# Fitting a nanobody to a helix and loop of bacterial acylphosphatase

This site on bacterial acylphosphatase posed a mixed chemical problem. A helix displayed aromatic, aliphatic and charged side chains close together, while the adjoining glycine-rich loop offered mostly backbone. A binder had to cover the nonpolar surfaces without stranding the polar groups between them.

Target sequence: MATKHLLISGRVQGVGFRYTALHEAQRLGVTGWVMNEPDGSVRLVAQGPESAVAALEAWCREGPSGAVVQKVQVSVLDTHEVFPEFGIRC

Starting nanobody (VHH): EVQLVESGGGLVQPGGSLTLSCAASGFTSSGYLMAWYRQAPGKKRELVAAIFSDGGTLYMDSVKGRFTISRDNAKNSVYLQMNSLRAEDTAVYYCARVDFTEDDKISWGQGTLVTVSS

Backbone model:
């Protein structure tokens, strides 16, 4: 089980990124959350089996068809917090 | 202009079923993400189910296996089949269109009340 934090930069807000990320996370069995940041980036926390989290990370580097992903900054979180589902945060 | 009109809400006993309908006008619903949200008293409006333009579906965990979202493109309509209803499903249900080309703008219907009570 892994927990990763992703900060996704580029033309990534207002292109359905949060909704399609939610869909992909559910398909992969990954929990956590996604939100828009005021600076135009998308922030995502992914928790689950290492291979599933890696698959969601790979998807985030491409994003939905309307997105232009320029950078994905990844950190491994050493946290005890357990996310029961994947949700969109405001 | 964009309009979403929900119908099918009502009073139902626990374990019962309801079908909600959303008639869309002013746009072609098959080109958009269409969704059902719900708002229980004192709670924030939350996503329940969505159907993507490519037909993919998404559900919140608490309704998986009980609710089914579907689309009838000939009628420009979206449906939510709700089975095995529980008291916690009591809420106003809103049809929504999410426009990915307009900053994820959400267009809302007026809502239809679903009450699950003995």
């Amino acid at each position: 089980m892994a927990t990763k934090h992703l900060l996704i930069s580029g033309r990534v807000q207002g292109v359905g990124f949060r909704y399609t990320a939610l869909h992909e996370a559910q398909r992969l069995g990954v929990t956590g959350w996604v939100m828009n940041e005021p600076d135009g980036s998308v922030r995502l926390v992914a928790q689950g089996p290492e291979s599933a989290v890696a698959a969601l990370e790979a998807w985030c580097r491409e994003g939905p068809s309307g997105a232009v992903v320029q950078k994905v900054q990844v950190s491994v979180l050493d946290t005890h917090e357990v996310f029961p589902e994947f949700g969109i945060r405001c | 202009e964009v309009q979403l009109v929900e119908s099918g809400g009502g009073l139902v006993q626990p374990g019962g079923s309801l079908t909600l309908s959303c008639a869309a006008s002013g746009f072609t619903s098959s080109g958009y993400l269409m969704a059902w949200y719900r708002q229980a008293p004192g709670k924030k409006r939350e996503l329940v189910a969505a159907i993507f333009s490519d037909g993919g579906t998404l559900y919140m965990d608490s309704v998986k296996g009980r609710f089914t979202i579907s689309r009838d493109n000939a009628k420009n309509s979206v449906y939510l089949q709700m089975n095995s209803l529980r008291a916690e499903d009591t809420a106003v249900y809103y049809c929504a269109r999410v426009d990915f080309t307009e900053d994820d703008k959400i267009s809302w219907g007026q809502g239809t009340l679903v009450t699950v009570s003995s």

All structures and outcomes here were computed, not measured in an assay. Numbering is sequential along each chain and follows no antibody scheme.

At the start, binder L33, Y37, F52, V98, F100 and D104 surrounded target Y19. CDR2 lay along the helix toward target H23 and Q26, and CDR3 reached the target's G14–G16 loop. Each trial mutated the parent, meaning the best binder design up to that point.

## 1. V98->L

Binder V98, in CDR3, rested against target Y19. I'd call V98->L a heavy loser for predicted binding, and the parent was kept. The variant could not be placed on the target with confidence. Leucine is also nonpolar but reaches farther, so it may have crowded the tyrosine ring.

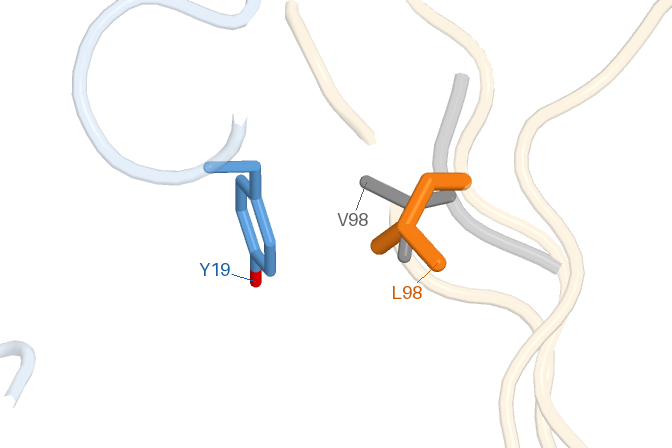
V98->L laid onto the parent's pose, with the old side chain gray, the new one orange and target Y19 blue. Throughout, dashed lines are the polar contacts of just the one model drawn; the text counts only contacts that most of the models share.

## 2. F52->R

Binder F52, in CDR2, lay across target Y19, T20 and H23. Predicted binding after F52->R was reduced, so phenylalanine stayed. No reliable pose showed where the arginine went. A flexible, charged chain was probably a poor substitute for a flat hydrophobic ring on this face of the helix.

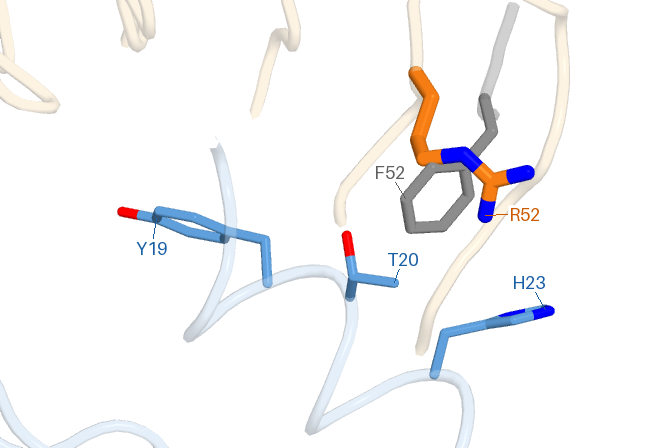
F52->R beside target Y19, T20 and H23.

## 3. D104->Q

Binder D104, in CDR3, touched target G14 and Y19, hydrogen-bonded to the G16 backbone and formed a salt bridge with R18. The computed effect of D104->Q was strongly unfavorable for binding, and it was dropped. The new contacts were uncertain. Glutamine can hydrogen-bond but cannot form a salt bridge, making lost charge a likely cause.

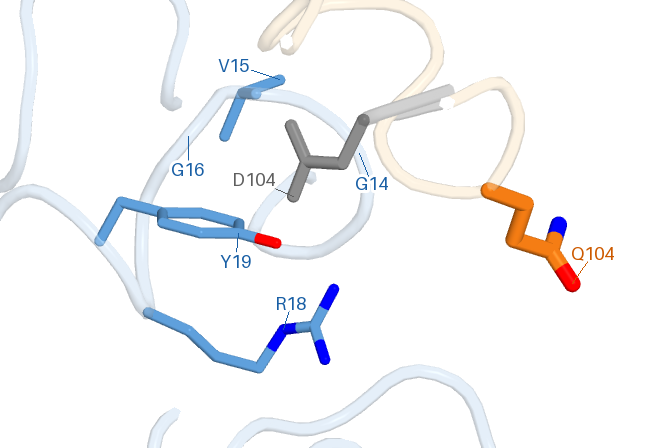
D104->Q laid onto the parent's pose, near target G14, V15, G16, R18 and Y19.

## 4. L58->I

Binder L58, in CDR2, packed against target L22 and H23. The predicted verdict on L58->I was highly beneficial, and the variant became the parent. Isoleucine kept both contacts and added target Q26, while the backbone hydrogen bond from binder T57 to target H23 disappeared. Branching closer to the backbone may have given a better nonpolar fit to the helix.

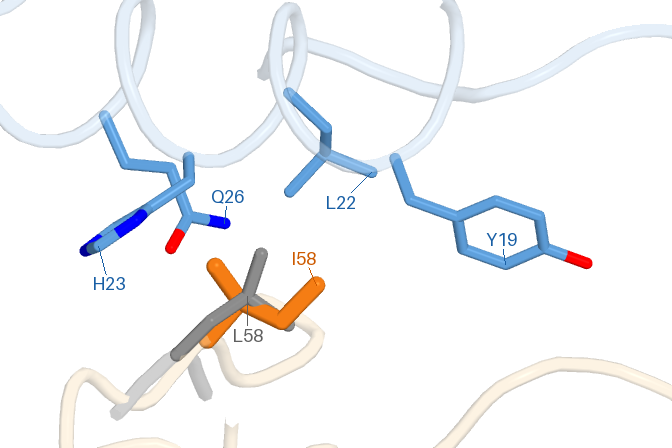
L58->I beside target Y19, L22, H23 and Q26.

## 5. I58->L and F100->N

Binder I58 contacted target L22, H23 and Q26, while F100 in CDR3 covered target V15, G16 and Y19. With I58->L and F100->N in the binder, predicted affinity fell sharply, and neither was kept. No dependable pose emerged. Undoing the previous gain probably hurt, as might trading a ring for a small amide, but their shares could not be separated.

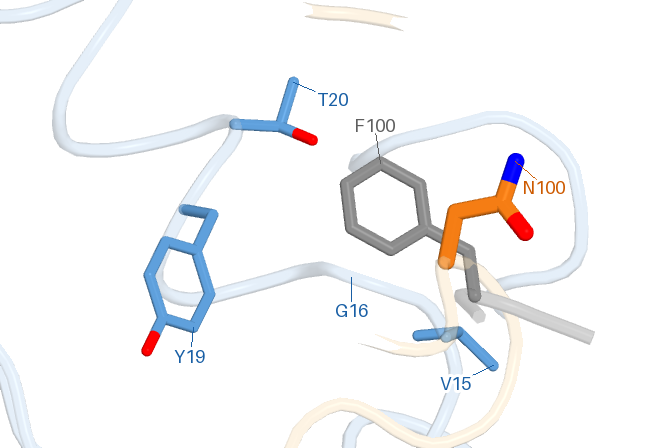
F100->N beside target V15, G16, Y19 and T20.

## 6. T57->L

Binder T57, in CDR2, only grazed target H23 and Q26. In summary, T57->L was a predicted improvement, and it joined I58 in the parent. Leucine touched the same residues just as lightly, and binder I58 lost its packing against target Q26. These contacts did not explain the gain.

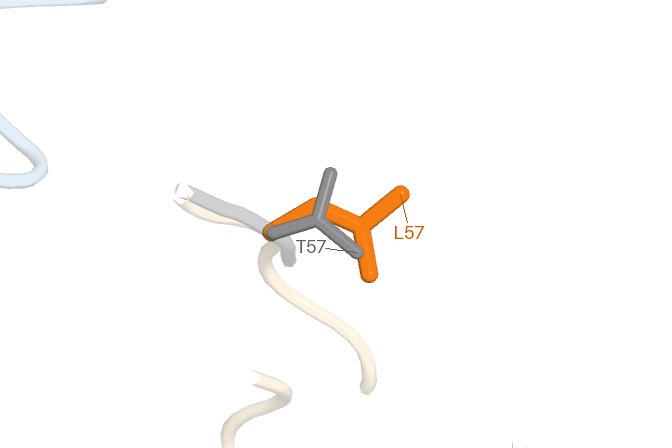
T57->L, with no target residue close enough to be drawn.

## 7. D104->S

Binder D104 still sat against target G14 and Y19, linking the G16 backbone and R18. I'd call D104->S a loser by a wide margin for predicted binding, and aspartate remained. The variant had no trustworthy placement. Serine's short, neutral side chain presumably could not serve both the loop backbone and the arginine as a carboxylate did.

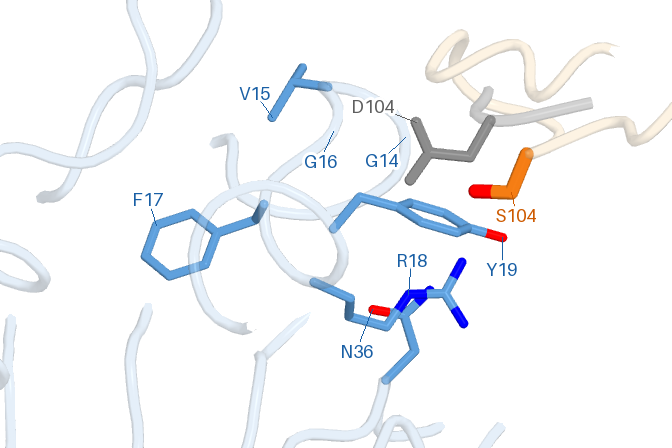
D104->S laid onto the parent's pose, near target G14 through Y19 and N36.

## 8. D103->S

Binder D103, in CDR3, made only glancing contact with target G14. Modelled binding after D103->S was greatly reduced, so the parent stood. Serine brushed the same glycine, leaving no contact change to account for the loss. The aspartate may have supported the shape of CDR3 or contributed longer-range electrostatic attraction.

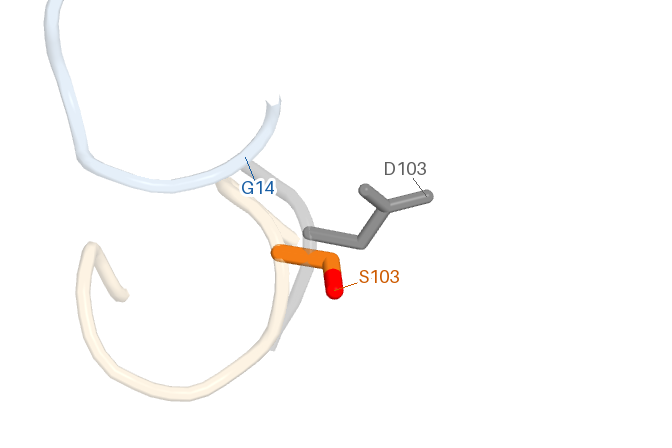
D103->S beside target G14.

## 9. I58->Y and D104->N

Binder I58 lay against target L22 and H23, and binder D104 engaged target G14, G16, R18 and Y19. Together, I58->Y and D104->N had a very unfavorable effect on predicted binding and were discarded. Their contacts could not be assigned. Tyrosine may have been too bulky, and asparagine removed the charge facing target R18, but this trial isolated neither effect.

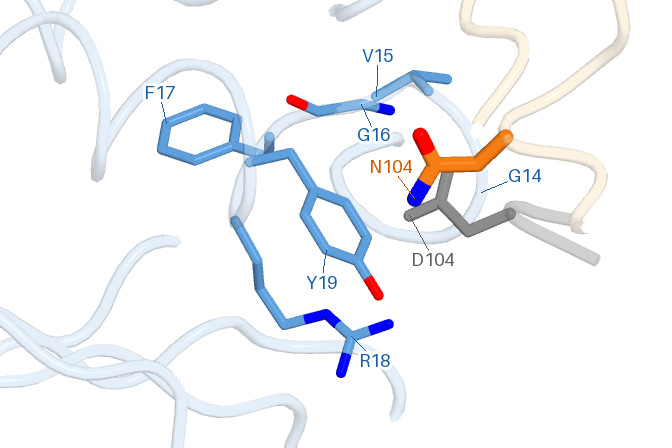
D104->N beside target G14 through Y19.

## 10. I58->N

Binder I58 presented a nonpolar surface to target L22 and H23. The computed verdict on I58->N was severely detrimental, and isoleucine was retained.

Asparagine packed against target L22 and Q26 and hydrogen-bonded to Q26, but no longer packed against H23. Elsewhere, binder F100 gained contact with target T20, and binder Y37 lost its hydrogen bond to target Y19. The new polar bond apparently could not repay the loss of hydrophobic fit.

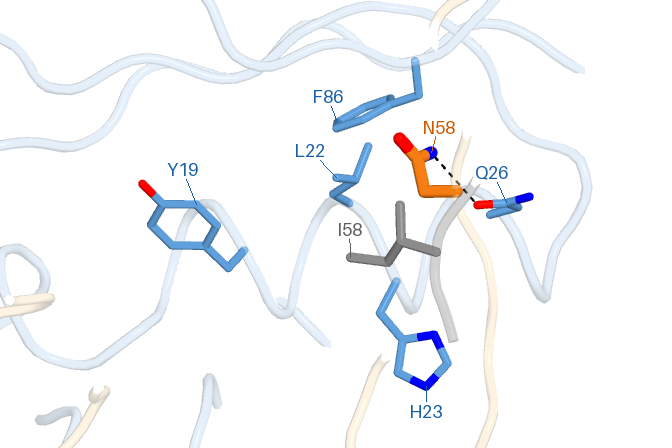
I58->N among target Y19, L22, H23, Q26 and F86.

## 11. F100->D and D103->S

Binder F100 covered target V15, G16 and Y19, and binder D103 skimmed target G14. When F100->D and D103->S went into the binder, expected affinity dropped steeply, leaving the parent in place. The pose was unresolved. D103->S had already been damaging alone, so any added cost of putting a charge in the ring's place was plausible but unproven.

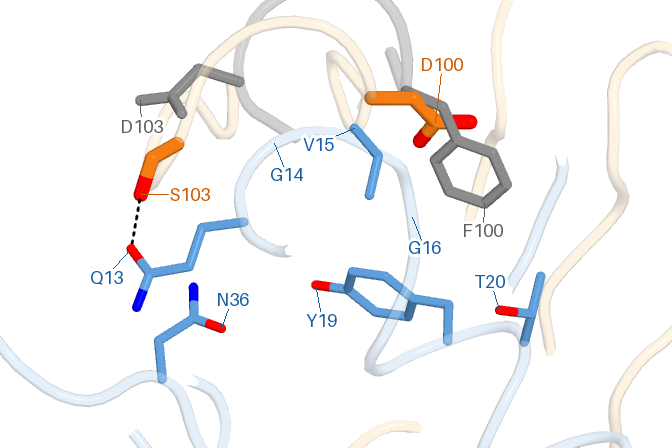
F100->D and D103->S near target Q13 through G16, Y19, T20 and N36.

## 12. G31->N and G56->K

Binder G31, in CDR1, had no consistent target contact, and G56, in CDR2, just reached target H23. Taken together, G31->N and G56->K were a predicted improvement, and both entered the parent.

Binder K56 now packed against target H23, and binder N31 lightly touched target S65. Binder D104 gained a hydrogen bond to the target V15 backbone, while binder Y37 lost its bond to target Y19. Lysine's long hydrocarbon stem may have supplied surface that glycine lacked, though neither mutation could be credited alone.

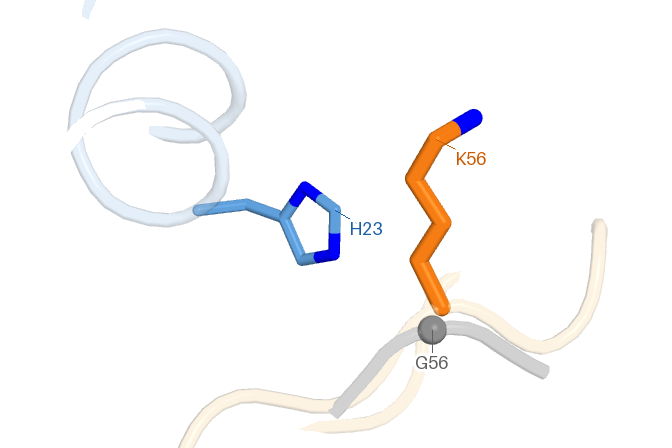
G56->K beside target H23.

## 13. I58->L

Binder I58 continued to rest on target L22 and H23. After I58->L, computed binding was reduced, and the reversion was rejected. Leucine contacted the same residues, so the contacts alone did not explain the difference. As in trial 4, the position of the branch seemed to matter, even though isoleucine no longer packed against target Q26.

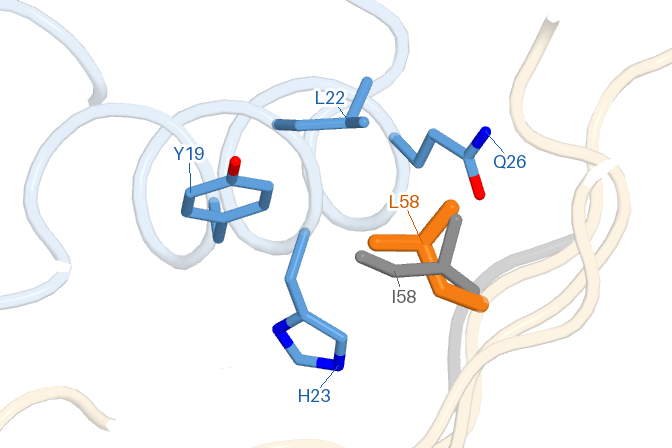
I58->L beside target Y19, L22, H23 and Q26.

## 14. D104->N

Binder D104 now hydrogen-bonded to the backbone of target V15 and G16, paired with R18 and touched G14 and Y19. I'd call D104->N a major loser for predicted binding, and it was not adopted. No convincing pose was found. Because asparagine nearly matches aspartate in size and shape, this was the clearest suggestion that the site needed the charged carboxylate.

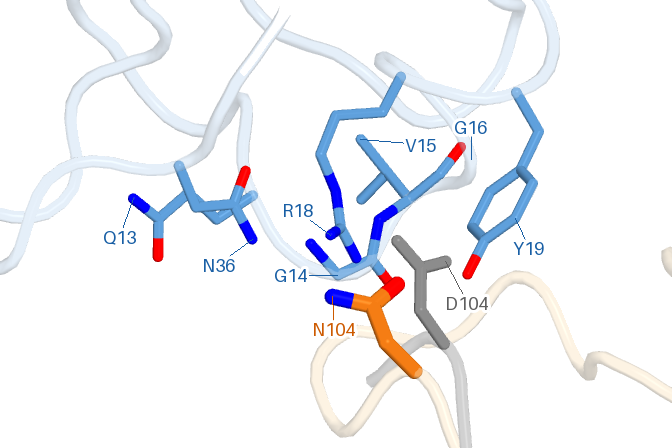
D104->N laid onto the parent's pose, near target Q13 through G16, R18, Y19 and N36.

## 15. N31->T and D104->S

Binder N31 brushed target S65, while binder D104 engaged the target's G14–G16 loop, R18 and Y19. The predicted verdict on N31->T with D104->S was strongly detrimental, and the parent was unchanged. The variant's placement was uncertain. Given trial 7, losing the aspartate was probably enough, so little could be learned about threonine.

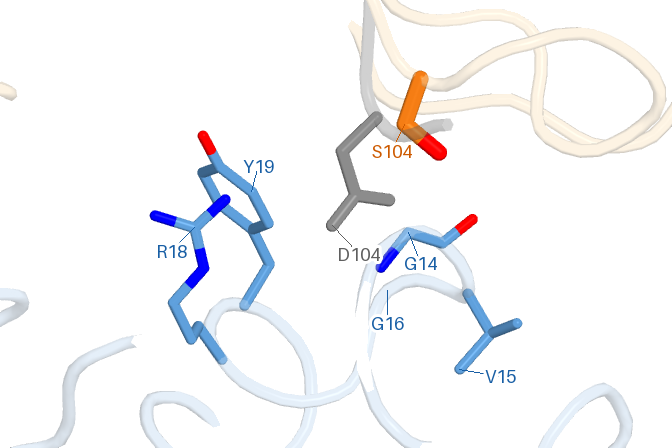
D104->S laid onto the parent's pose, near target G14, V15, G16, R18 and Y19.

## 16. F52->N

The ring of binder F52 still spanned target Y19, T20 and H23. With F52->N in the binder, modelled affinity fell a long way, and phenylalanine was kept. The new contacts could not be read reliably. A long charged residue and a short neutral one had now both fared worse, suggesting that this patch preferred a broad nonpolar partner.

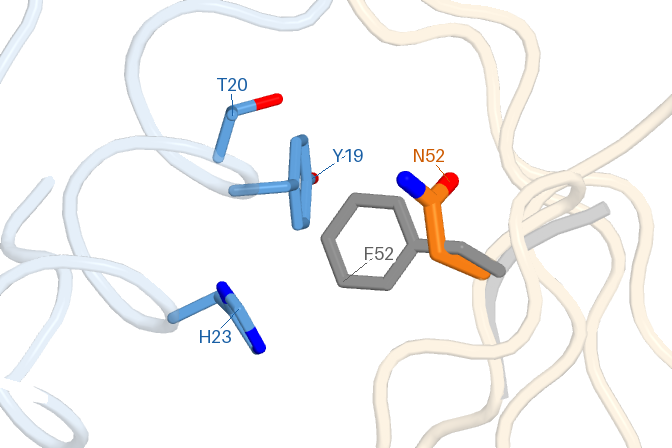
F52->N laid onto the parent's pose, near target Y19, T20 and H23.

## 17. N31->V

Binder N31 sat at the interface edge, in faint contact with target S65. In summary, N31->V was a predicted setback, and asparagine stayed. Valine made no persistent target contact. A polar side chain may have suited this rim better, although so light a contact was thin evidence for a mechanism.

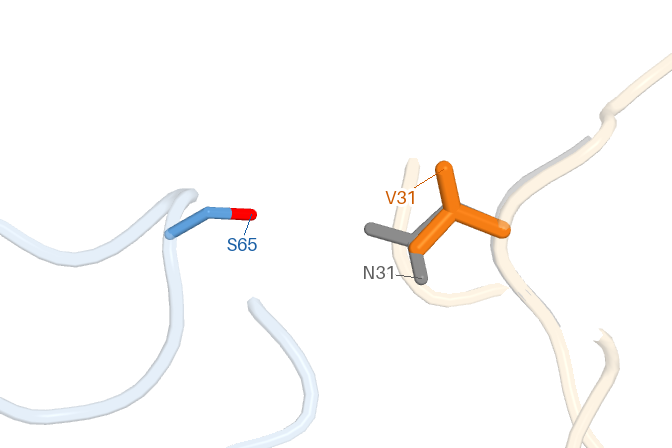
N31->V beside target S65.

## 18. D54->S and D103->S

Binder D54, in CDR2, had no stable target contact, and binder D103 grazed target Q13 and G14. The computed effect of D54->S with D103->S was highly unfavorable for binding, and neither was carried forward. No reliable complex emerged. D103->S could have accounted for the loss, as in trial 8, leaving the role of binder D54 open.

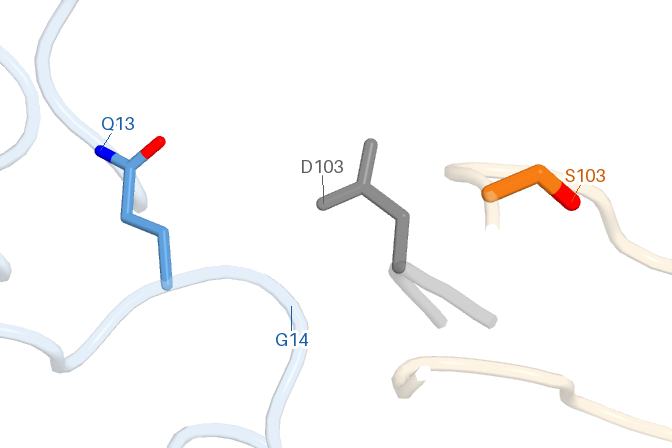
D103->S laid onto the parent's pose, near target Q13 and G14.

## The resulting design

The best design was the parent established in trial 12, carrying G31->N, G56->K, T57->L and L58->I. Its predicted binding was far better than that of the start, and its interface was modelled with confidence.

Final sequence: EVQLVESGGGLVQPGGSLTLSCAASGFTSSNYLMAWYRQAPGKKRELVAAIFSDGKLIYMDSVKGRFTISRDNAKNSVYLQMNSLRAEDTAVYYCARVDFTEDDKISWGQGTLVTVSS

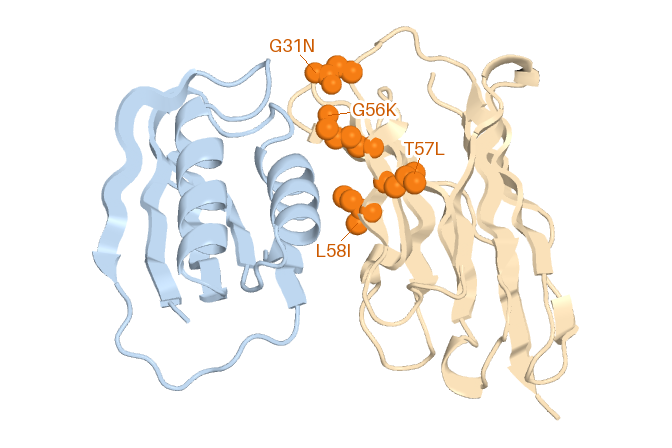
The whole final complex, with the target pale blue, the binder pale orange and side chains that differ from the start as orange spheres.

## What this target wants from a binder

The predictions favored aspartate at binder position 104, where one carboxylate met both target R18 and the backbone of V15 and G16. Around target Y19 they favored compact valine at binder 98 and phenylalanine at 52. Binder L33 and F100 completed that nonpolar cover, although L33 was never varied and F100 changed only alongside other mutations.

Against target L22 and H23, the predictions preferred isoleucine at binder 58 to leucine or asparagine. They also favored leucine at 57, for no evident contact reason, and lysine at 56 together with asparagine at 31. Binder Y59 made a backbone hydrogen bond to target Q26, and binder M60 and D61 contacted target E85. These positions went untested, including the like-charge approach of D61 to E85.

The changes to avoid, according to the predictions, were neutralizing binder D104, lengthening V98 to leucine, and putting polar side chains at 52 or 58. They also favored keeping binder D103, where a change to serine was very costly even though the residue hardly met the target.